# Substitutions in a nanobody designed against a Bacteroidota toxin

The target is a toxin from Bacteroidota, and the sequence used here may be a single domain of it.

Target sequence: MAKYRLSNTAKEDLIRIHHYGVQKFGLQQADEYFETFFEYFEVIARRPYSFEAVDFIKKGYRRFVCGSDSIYYKVNEQTVDIMAIVGQQDLKNKL

The site lies mostly on helices, where target residues L14, I15, F34 and F38 sit among K11, H18 and the acidic D31, E32, E35, E39 and E42. It also takes in the target's N-terminal M1 and A2 and its strand residues Y4 and L6.

The binder is a 124-residue nanobody, numbered sequentially along its chain, with three binding loops called CDR1, CDR2 and CDR3.

Starting binder sequence: EVQLVESGGGLVQPGGSLRLSCAASGRTSRVIAMGWYRQAPGKGRELVAGIGVRRGTTGYADSVKGRFTISRDNAKNTLYLQMNSLRPEDTAVYYCAFRKITISDDDIEITIYWGQGTLVTVSS

This is the structural model for those sequences.
Amino acid sequence: MAKYRLSNTAKEDLIRIHHYGVQKFGLQQADEYFETFFEYFEVIARRPYSFEAVDFIKKGYRRFVCGSDSIYYKVNEQTVDIMAIVGQQDLKNKL
Amino acid sequence: EVQLVESGGGLVQPGGSLRLSCAASGRTSRVIAMGWYRQAPGKGRELVAGIGVRRGTTGYADSVKGRFTISRDNAKNTLYLQMNSLRPEDTAVYYCAFRKITISDDDIEITIYWGQGTLVTVSS
Repeated sequence: MAKYRLSNTAKEDLIRIHHYGVQKFGLQQADEYFETFFEYFEVIARRPYSFEAVDFIKKGYRRFVCGSDSIYYKVNEQTVDIMAIVGQQDLKNKL
Repeated sequence: EVQLVESGGGLVQPGGSLRLSCAASGRTSRVIAMGWYRQAPGKGRELVAGIGVRRGTTGYADSVKGRFTISRDNAKNTLYLQMNSLRPEDTAVYYCAFRKITISDDDIEITIYWGQGTLVTVSS
């Protein structure tokens, strides 16, 4: 059975996305969006090769697009490593 | 925190059916996933079926696809596994599991709560 792990970077990204969501949309909507990521992690872990390879961004990485954010991950034998979640928080950080 | 009680296991002939139930009580906020696992004698515990809380997305081990169906009843806080076309290799202790997250200032913790298990025996 395929498993997944969250990198420290991915955890920080999720926390930041949730904090932004609370401030902008309120706690209930932020919780719903945040928790939906974990359903996507299960989908990725079950079918790790079904989503776009993005070696042009970083070698060995794949991408799952969800809403305005993208989940970047690697496949390591029997485990999926969730490496980063990138999107709206990147635009906010640049602004 | 969360308490889980399984029921519905028993002895059944090959080709038969069983329905497992898992009643949950306690603090179920931030439960993000629920699932059924099984452990055959001398084997590791394996995921059989899972369901997400927010979107209801289901997933199944290849060995049970088309035969088992996971479902839930939010009003009764109960998780189900309908097992059809049972085979001797389905013989195991079946465990209900709830995955809950805790958010702190700088970390996310994922905790799995387990029931005590219900035995399913499939034999002639």

All structures and outcomes here come from computer prediction, and none is measured. Each variant is compared with the baseline, the best design up to that point, beginning with the starting binder. Substitutions always refer to the binder.

## G56A/D107P

What happens with alanine at 56 in CDR2 and proline at 107 in CDR3?

Result: The pair is predicted to be harmful, and the baseline stays. G56 only grazes target E39, while D107 forms a salt bridge with target K11. Proline cannot pair with that lysine and also restricts the backbone. Either change could matter, since the variant has no reliable docked structure to inspect.

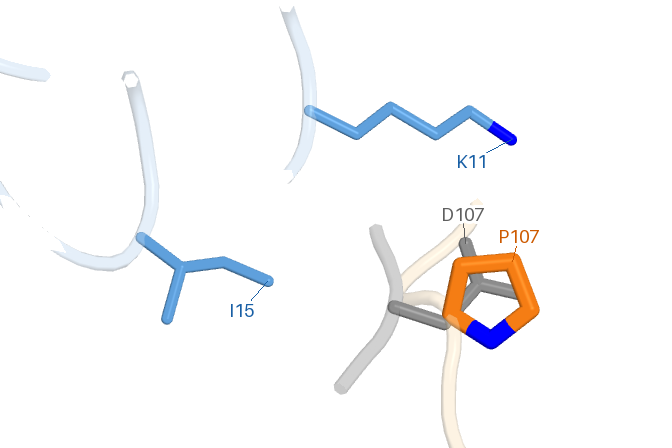
D107P overlaid on the baseline pose near target K11 and I15, with the old side chain gray, the new one orange and target residues blue. In every panel, a dashed line is a polar contact in that particular model; the description keeps to bonds found in a majority of the models.

## R55P

How does proline at 55 in CDR2 affect the design?

Result: This substitution is predicted to diminish binding and is dropped. R55 rests against target T36 and E39, hydrogen bonds to target Y40, and bonds to E39 through its backbone. The variant cannot be placed with confidence. Proline has no backbone NH to donate, so it probably disrupts the loop's hold on E39.

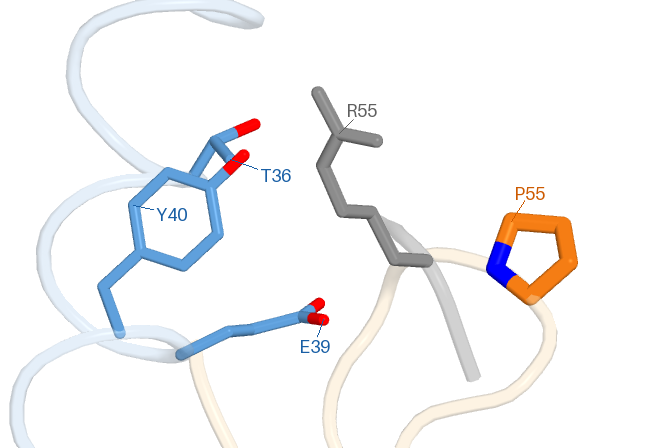
R55P overlaid on the baseline pose beside target T36, E39 and Y40.

## G52H/R55K/D107I

What do histidine and lysine in CDR2 do alongside isoleucine in CDR3?

Result: The combination is predicted to be harmful, so the baseline holds. Histidine adds a ring where G52 skims target E39, lysine keeps the charge of R55, and isoleucine removes the partner of target K11. The lost salt bridge is one plausible cause, but the binding position is too uncertain to tell.

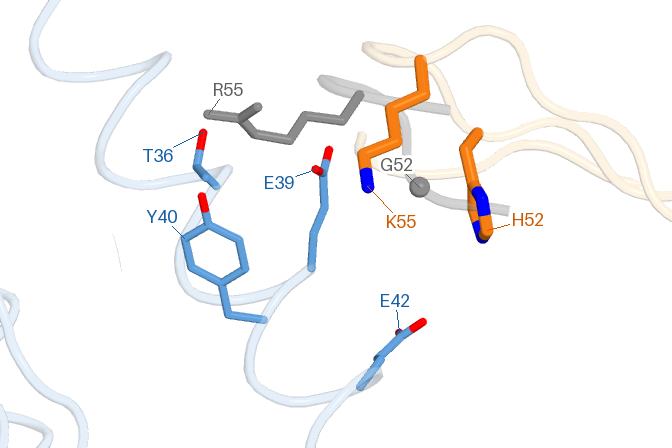
R55K and G52H with target T36, E39, Y40 and E42.

## R30Y/G52R/G59Q

How does tyrosine in CDR1 fare with two CDR2 glycines replaced?

Result: These substitutions are predicted to diminish binding and are not kept. R30 forms salt bridges with target D31 and E35, which neutral tyrosine cannot reproduce. G52 and G59 lie at the margins of target E39 and R46, respectively. No dependable complex emerges to show whether the larger side chains fit.

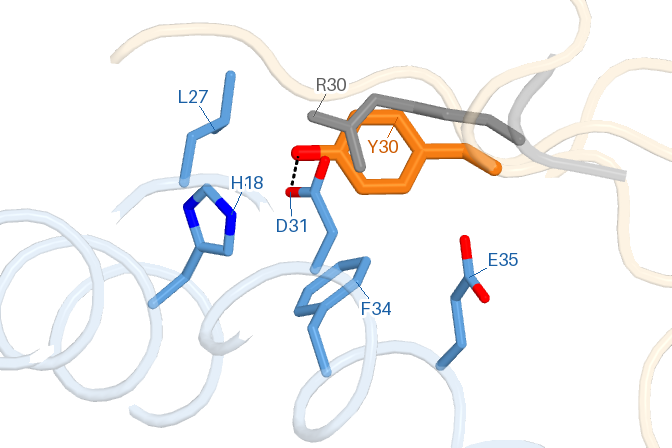
R30Y with target H18, L27, D31, F34 and E35.

## R54D/R55N/I108Q

What follows from replacing both CDR2 arginines and putting glutamine at 108 in CDR3?

Result: The set is predicted to be harmful and is discarded. R54 lies against target E32 and E35 and pairs with the latter's charge, so aspartate would likely be repelled. Asparagine shortens the reach of 55. Glutamine brings a polar group to where I108 nestles among target K11, L14, I15 and F34. With docking unresolved, these possible costs cannot be separated.

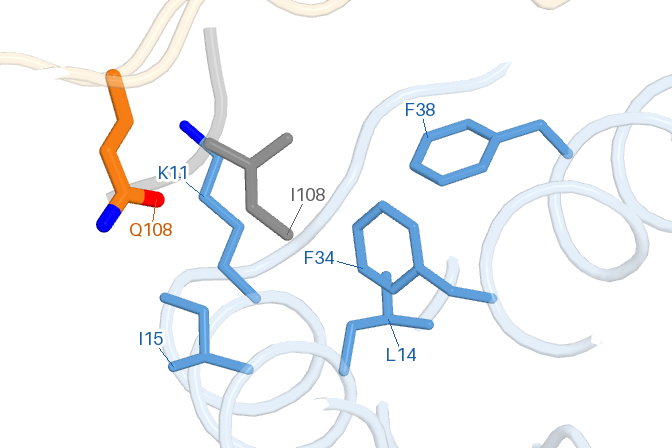
I108Q overlaid on the baseline pose among target K11, L14, I15, F34 and F38.

## D105G/I108D

What if CDR3 loses an aspartate at 105 and gains one at 108?

Result: The variant is predicted to diminish binding, leaving the baseline in place. D105 hardly meets target I15, whereas I108 covers a largely hydrophobic patch. Burying a carboxylate against target L14, I15 and F34 would be costly, which makes I108D the likelier cause, though there is no trustworthy pose to confirm it.

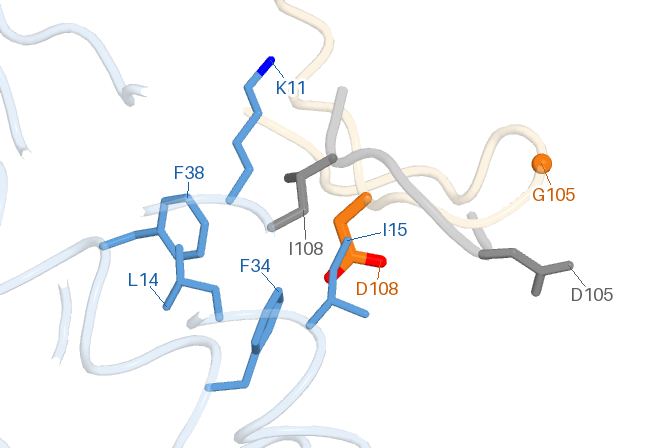
I108D and D105G overlaid on the baseline pose near target K11, L14, I15, F34 and F38.

## I32M/G52R/T57N

How does methionine in CDR1 combine with arginine and asparagine in CDR2?

Result: Together they are predicted to be harmful, and none is retained. Binder I32 sits against target E35 and F38, and the more flexible methionine may fit less snugly. G52 and T57 only brush target E39, with T57 also near target V43. The prediction settles on no clear arrangement, so the cause remains open.

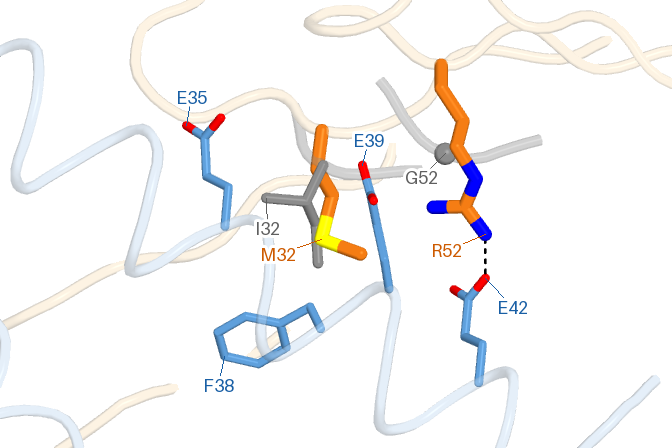
I32M and G52R with target E35, F38, E39 and E42.

## R30G/G52R/R54F

What happens when arginine leaves 30 in CDR1 and 54 in CDR2 and appears at 52?

Result: This rearrangement is predicted to diminish binding and is set aside. Neither glycine nor phenylalanine can keep the salt bridges that R30 and R54 make with target D31 and E35. An arginine elsewhere apparently fails to compensate, although the variant's placement is unreliable.

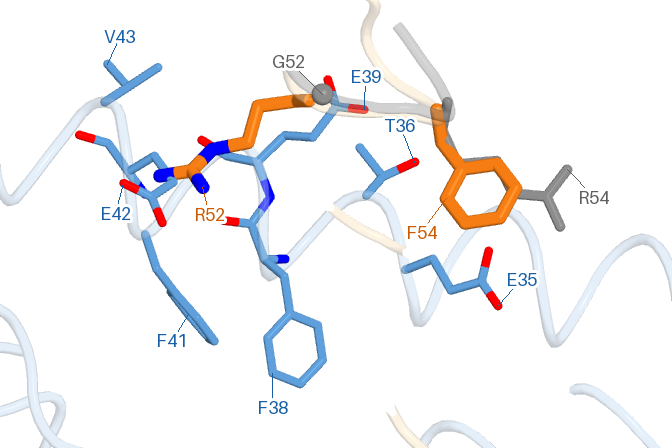
R54F and G52R overlaid on the baseline pose with target E35, T36, F38, E39, F41, E42 and V43.

## G52N/R54F/T57R

How does CDR2 respond to asparagine, phenylalanine and arginine at these positions?

Result: The three are predicted to be harmful, and the baseline is unchanged. Positions 52 and 57 trade marginal contacts for larger polar side chains, while 54 loses the charge that pairs with target E35. That loss may matter even with R30 intact, but no credible complex is available to check.

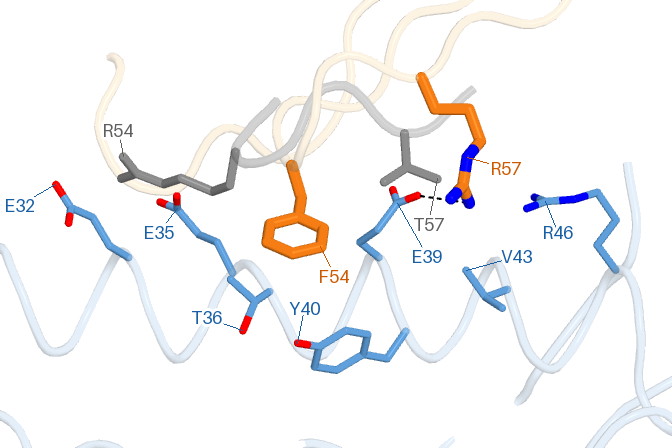
R54F and T57R with target E32, E35, T36, E39, Y40, V43 and R46.

## G52A/G56A/T57V

What is the effect of small nonpolar substitutions in CDR2?

Result: They are predicted to diminish binding and are rejected. All three original residues only skirt target E39, and the variant lacks a convincing pose, so contacts do not explain the outcome. A change in the loop's preferred shape is possible.

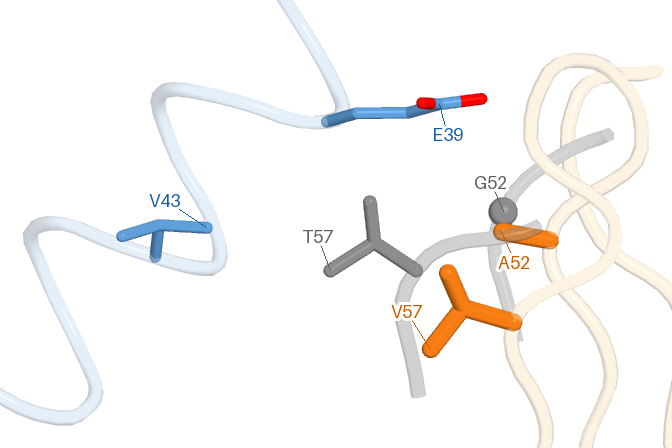
T57V and G52A with target E39 and V43.

## I103Y/D105E/D106N

What do tyrosine, glutamate and asparagine do in CDR3?

Result: This variant is predicted to be harmful and goes no further. I103 leans on target F34, while D105 and D106 scarcely reach target I15. Tyrosine may be too bulky or polar for the spot, but its companions and the uncertain docking prevent a firm conclusion.

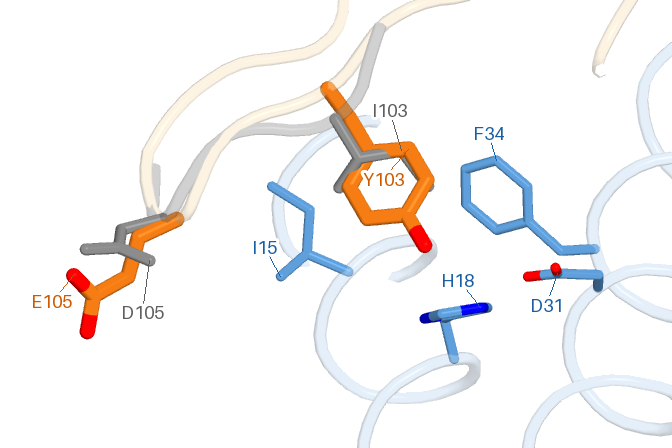
I103Y and D105E with target I15, H18, D31 and F34.

## I103L

What happens when isoleucine 103 in CDR3 becomes leucine?

Result: The substitution is predicted to boost binding greatly, and this variant becomes the baseline. L103 keeps the contact with target F34 and adds target H18. Elsewhere, binder R99 gains a hydrogen bond to target Y4, and binder I110 meets target F38. Leucine has the same size as isoleucine but branches farther from the backbone, which seems to seat CDR3 better. As the only change, it earns the credit.

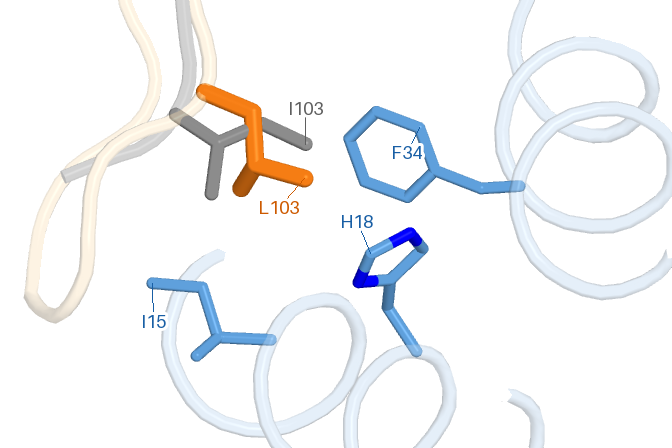
I103L with target I15, H18 and F34.

## R99K/S104G/I110D

How do lysine, glycine and aspartate at these CDR3 positions affect the design?

Result: The combination is predicted to be harmful, so the I103L baseline stays. R99 touches target M1, hydrogen bonds to A2 and Y4, and pairs with E42, but K99 keeps only the Y4 bond. I110 covers target Y4, L6 and F38, whereas D110 finds no stable contact. Position 104 remains peripheral, and I108 loses its backbone bond to target K11. Aspartate on a hydrophobic surface is the likeliest problem, though it is not tested alone.

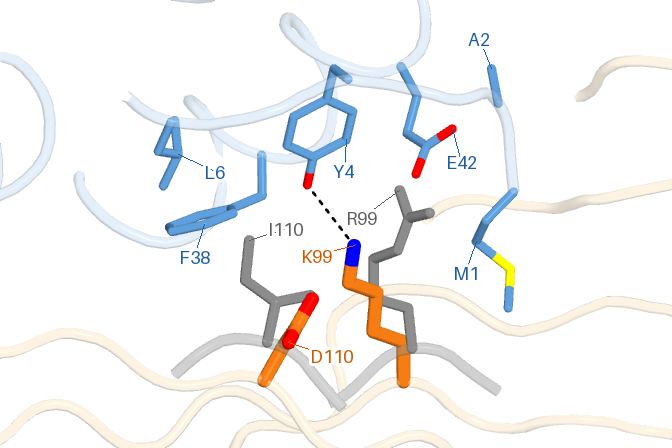
R99K and I110D with target M1, A2, Y4, L6, F38 and E42.

## R99N/I101V

What if CDR3 has shorter side chains at both 99 and 101?

Result: The pair is predicted to be helpful and joins I103L in the baseline. V101 rests on target F34 and F38 just as isoleucine does. N99 retains target M1 but gives up the bonds to A2, Y4 and E42. Binder R54 picks up target T36, while I110 loses target L6. These contacts do not explain the gain, but they suggest the salt bridge at 99 is dispensable.

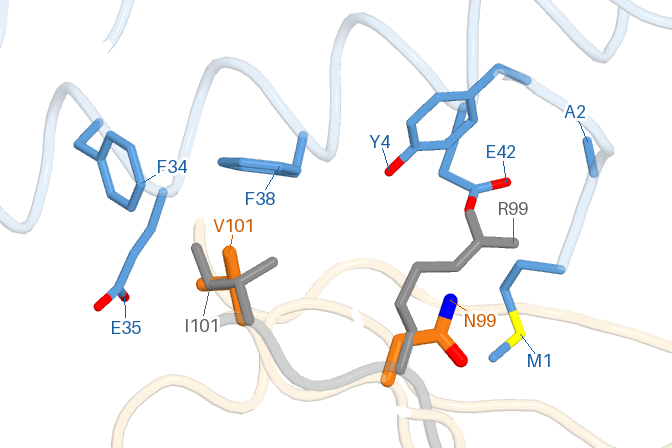
R99N and I101V with target M1, A2, Y4, F34, E35, F38 and E42.

## R30Y/I108K

How does tyrosine at 30 in CDR1 fare with lysine at 108 in CDR3?

Result: These changes are predicted to diminish binding sharply and are dropped. Tyrosine forfeits the salt bridge from R30 to target D31. Lysine brings a charge to the patch of target L14, I15, F34 and F38 that I108 covers, next to the like-charged target K11. Both could hurt, and no reliable pose remains.

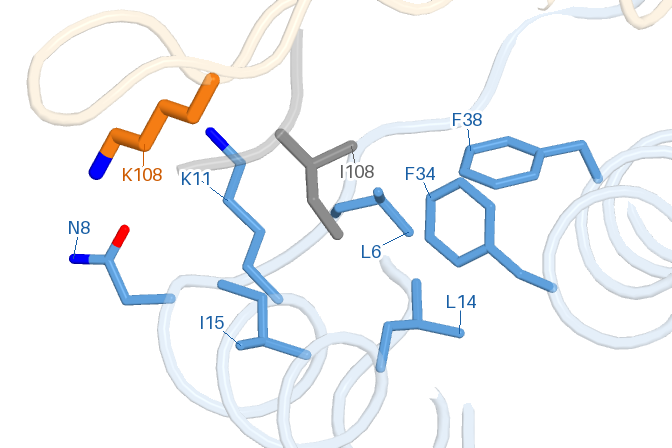
I108K overlaid on the baseline pose with target L6, N8, K11, L14, I15, F34 and F38.

## G35F/R54Y/R55H

What happens with aromatic rings at 35 in CDR1 and at 54 and 55 in CDR2?

Result: The set is predicted to be very harmful, and the baseline stands. Binder G35 just reaches target M1, and phenylalanine may crowd that area. Tyrosine removes R54's salt bridge to target E35, while histidine alters R55's fit against target T36, E39 and Y40. The complex is too uncertain to apportion blame.

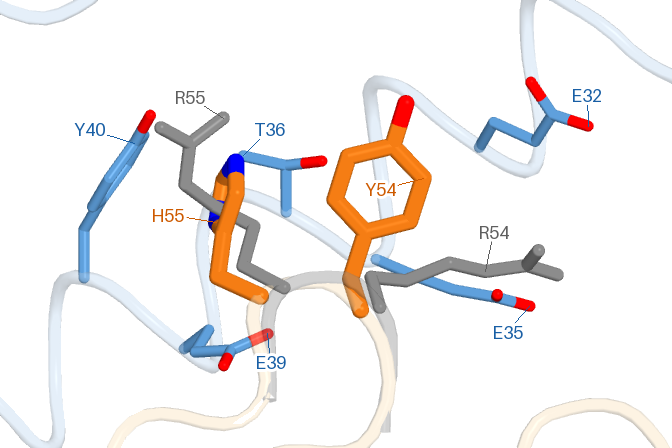
R54Y and R55H with target E32, E35, T36, E39 and Y40.

## L103D/D106G

What do aspartate at 103 and glycine at 106 do to CDR3?

Result: They are predicted to diminish binding severely and are not adopted. L103 lies against target H18 and F34, while D106 is only at the edge of target I15. Exchanging that hydrophobic contact for a charge probably explains much of the loss, although glycine may also loosen the loop and the variant cannot be docked convincingly.

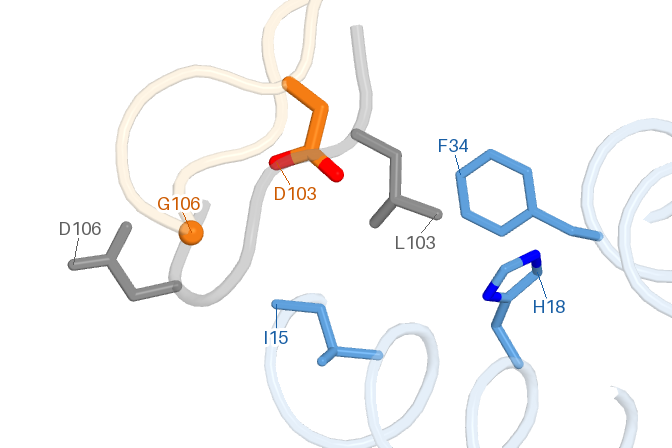
L103D and D106G overlaid on the baseline pose near target I15, H18 and F34.

## G52L/R55S/N99K

How do leucine and serine in CDR2 combine with lysine in CDR3?

Result: This combination is predicted to be helpful and becomes the baseline. L52 lies along target E39 and E42, where glycine offers almost nothing. S55 gives up target T36 and Y40, but keeps the backbone bond to E39 and adds another through its hydroxyl. K99 keeps target M1, bonds to the backbone of A2 and forms a salt bridge with E42.

Elsewhere, binder R30 gains target F34 and I110 regains target L6, while R54 loses target T36 and G56 loses a backbone bond to target E39. A closer fit around these glutamates may underlie the gain, but no single substitution can claim it.

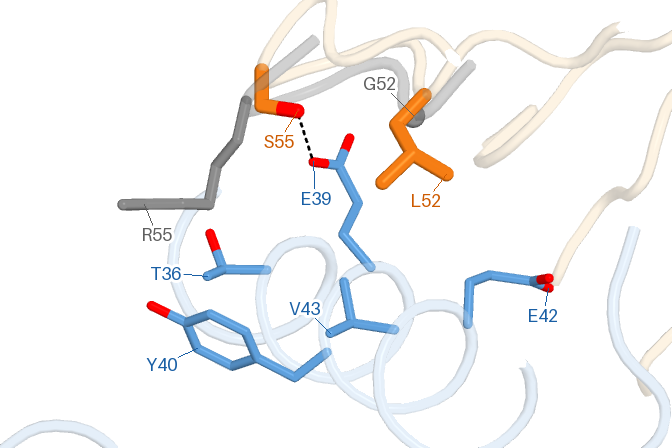
R55S and G52L with target T36, E39, Y40, E42 and V43.

## The overall best design

The best design carries G52L/R55S/R99K/I101V/I103L relative to the start. Its interface is modelled with confidence, and it is predicted to bind far better than the starting nanobody.

Final binder sequence: EVQLVESGGGLVQPGGSLRLSCAASGRTSRVIAMGWYRQAPGKGRELVAGILVRSGTTGYADSVKGRFTISRDNAKNTLYLQMNSLRPEDTAVYYCAFKKVTLSDDDIEITIYWGQGTLVTVSS

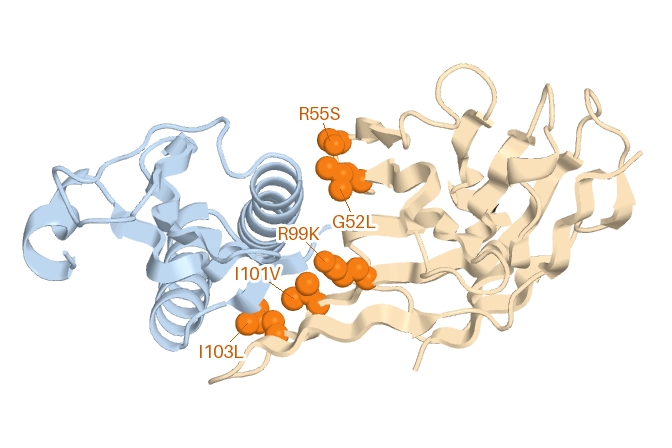
The final complex, with the target pale blue, the binder pale orange and side chains that differ from the start as orange spheres.

## What this target wants from a binder

The predictions favor aliphatic side chains over the target's hydrophobic surface. Binder I32 and V101 meet target F38, I108 covers L14, I15, F34 and F38, and I110 reaches Y4 and L6. The clearest preference is leucine at 103, against target H18 and F34.

Around that surface, they favor complementary charges: binder R30 with target D31, R54 with E35, and D107 with K11. Target E39 takes backbone hydrogen bonds from binder positions 53 to 55. Leucine at 52 and serine at 55 suit this region when introduced with lysine at 99, which pairs with target E42, though asparagine at 99 also appears in an improved variant.

The predictions argue against proline at 55, charged residues at 103, 108 or 110, glutamine at 108, and removing the charges at 30, 54 or 107. Only the proline is tested alone, so the other cautions are inferences from combined substitutions.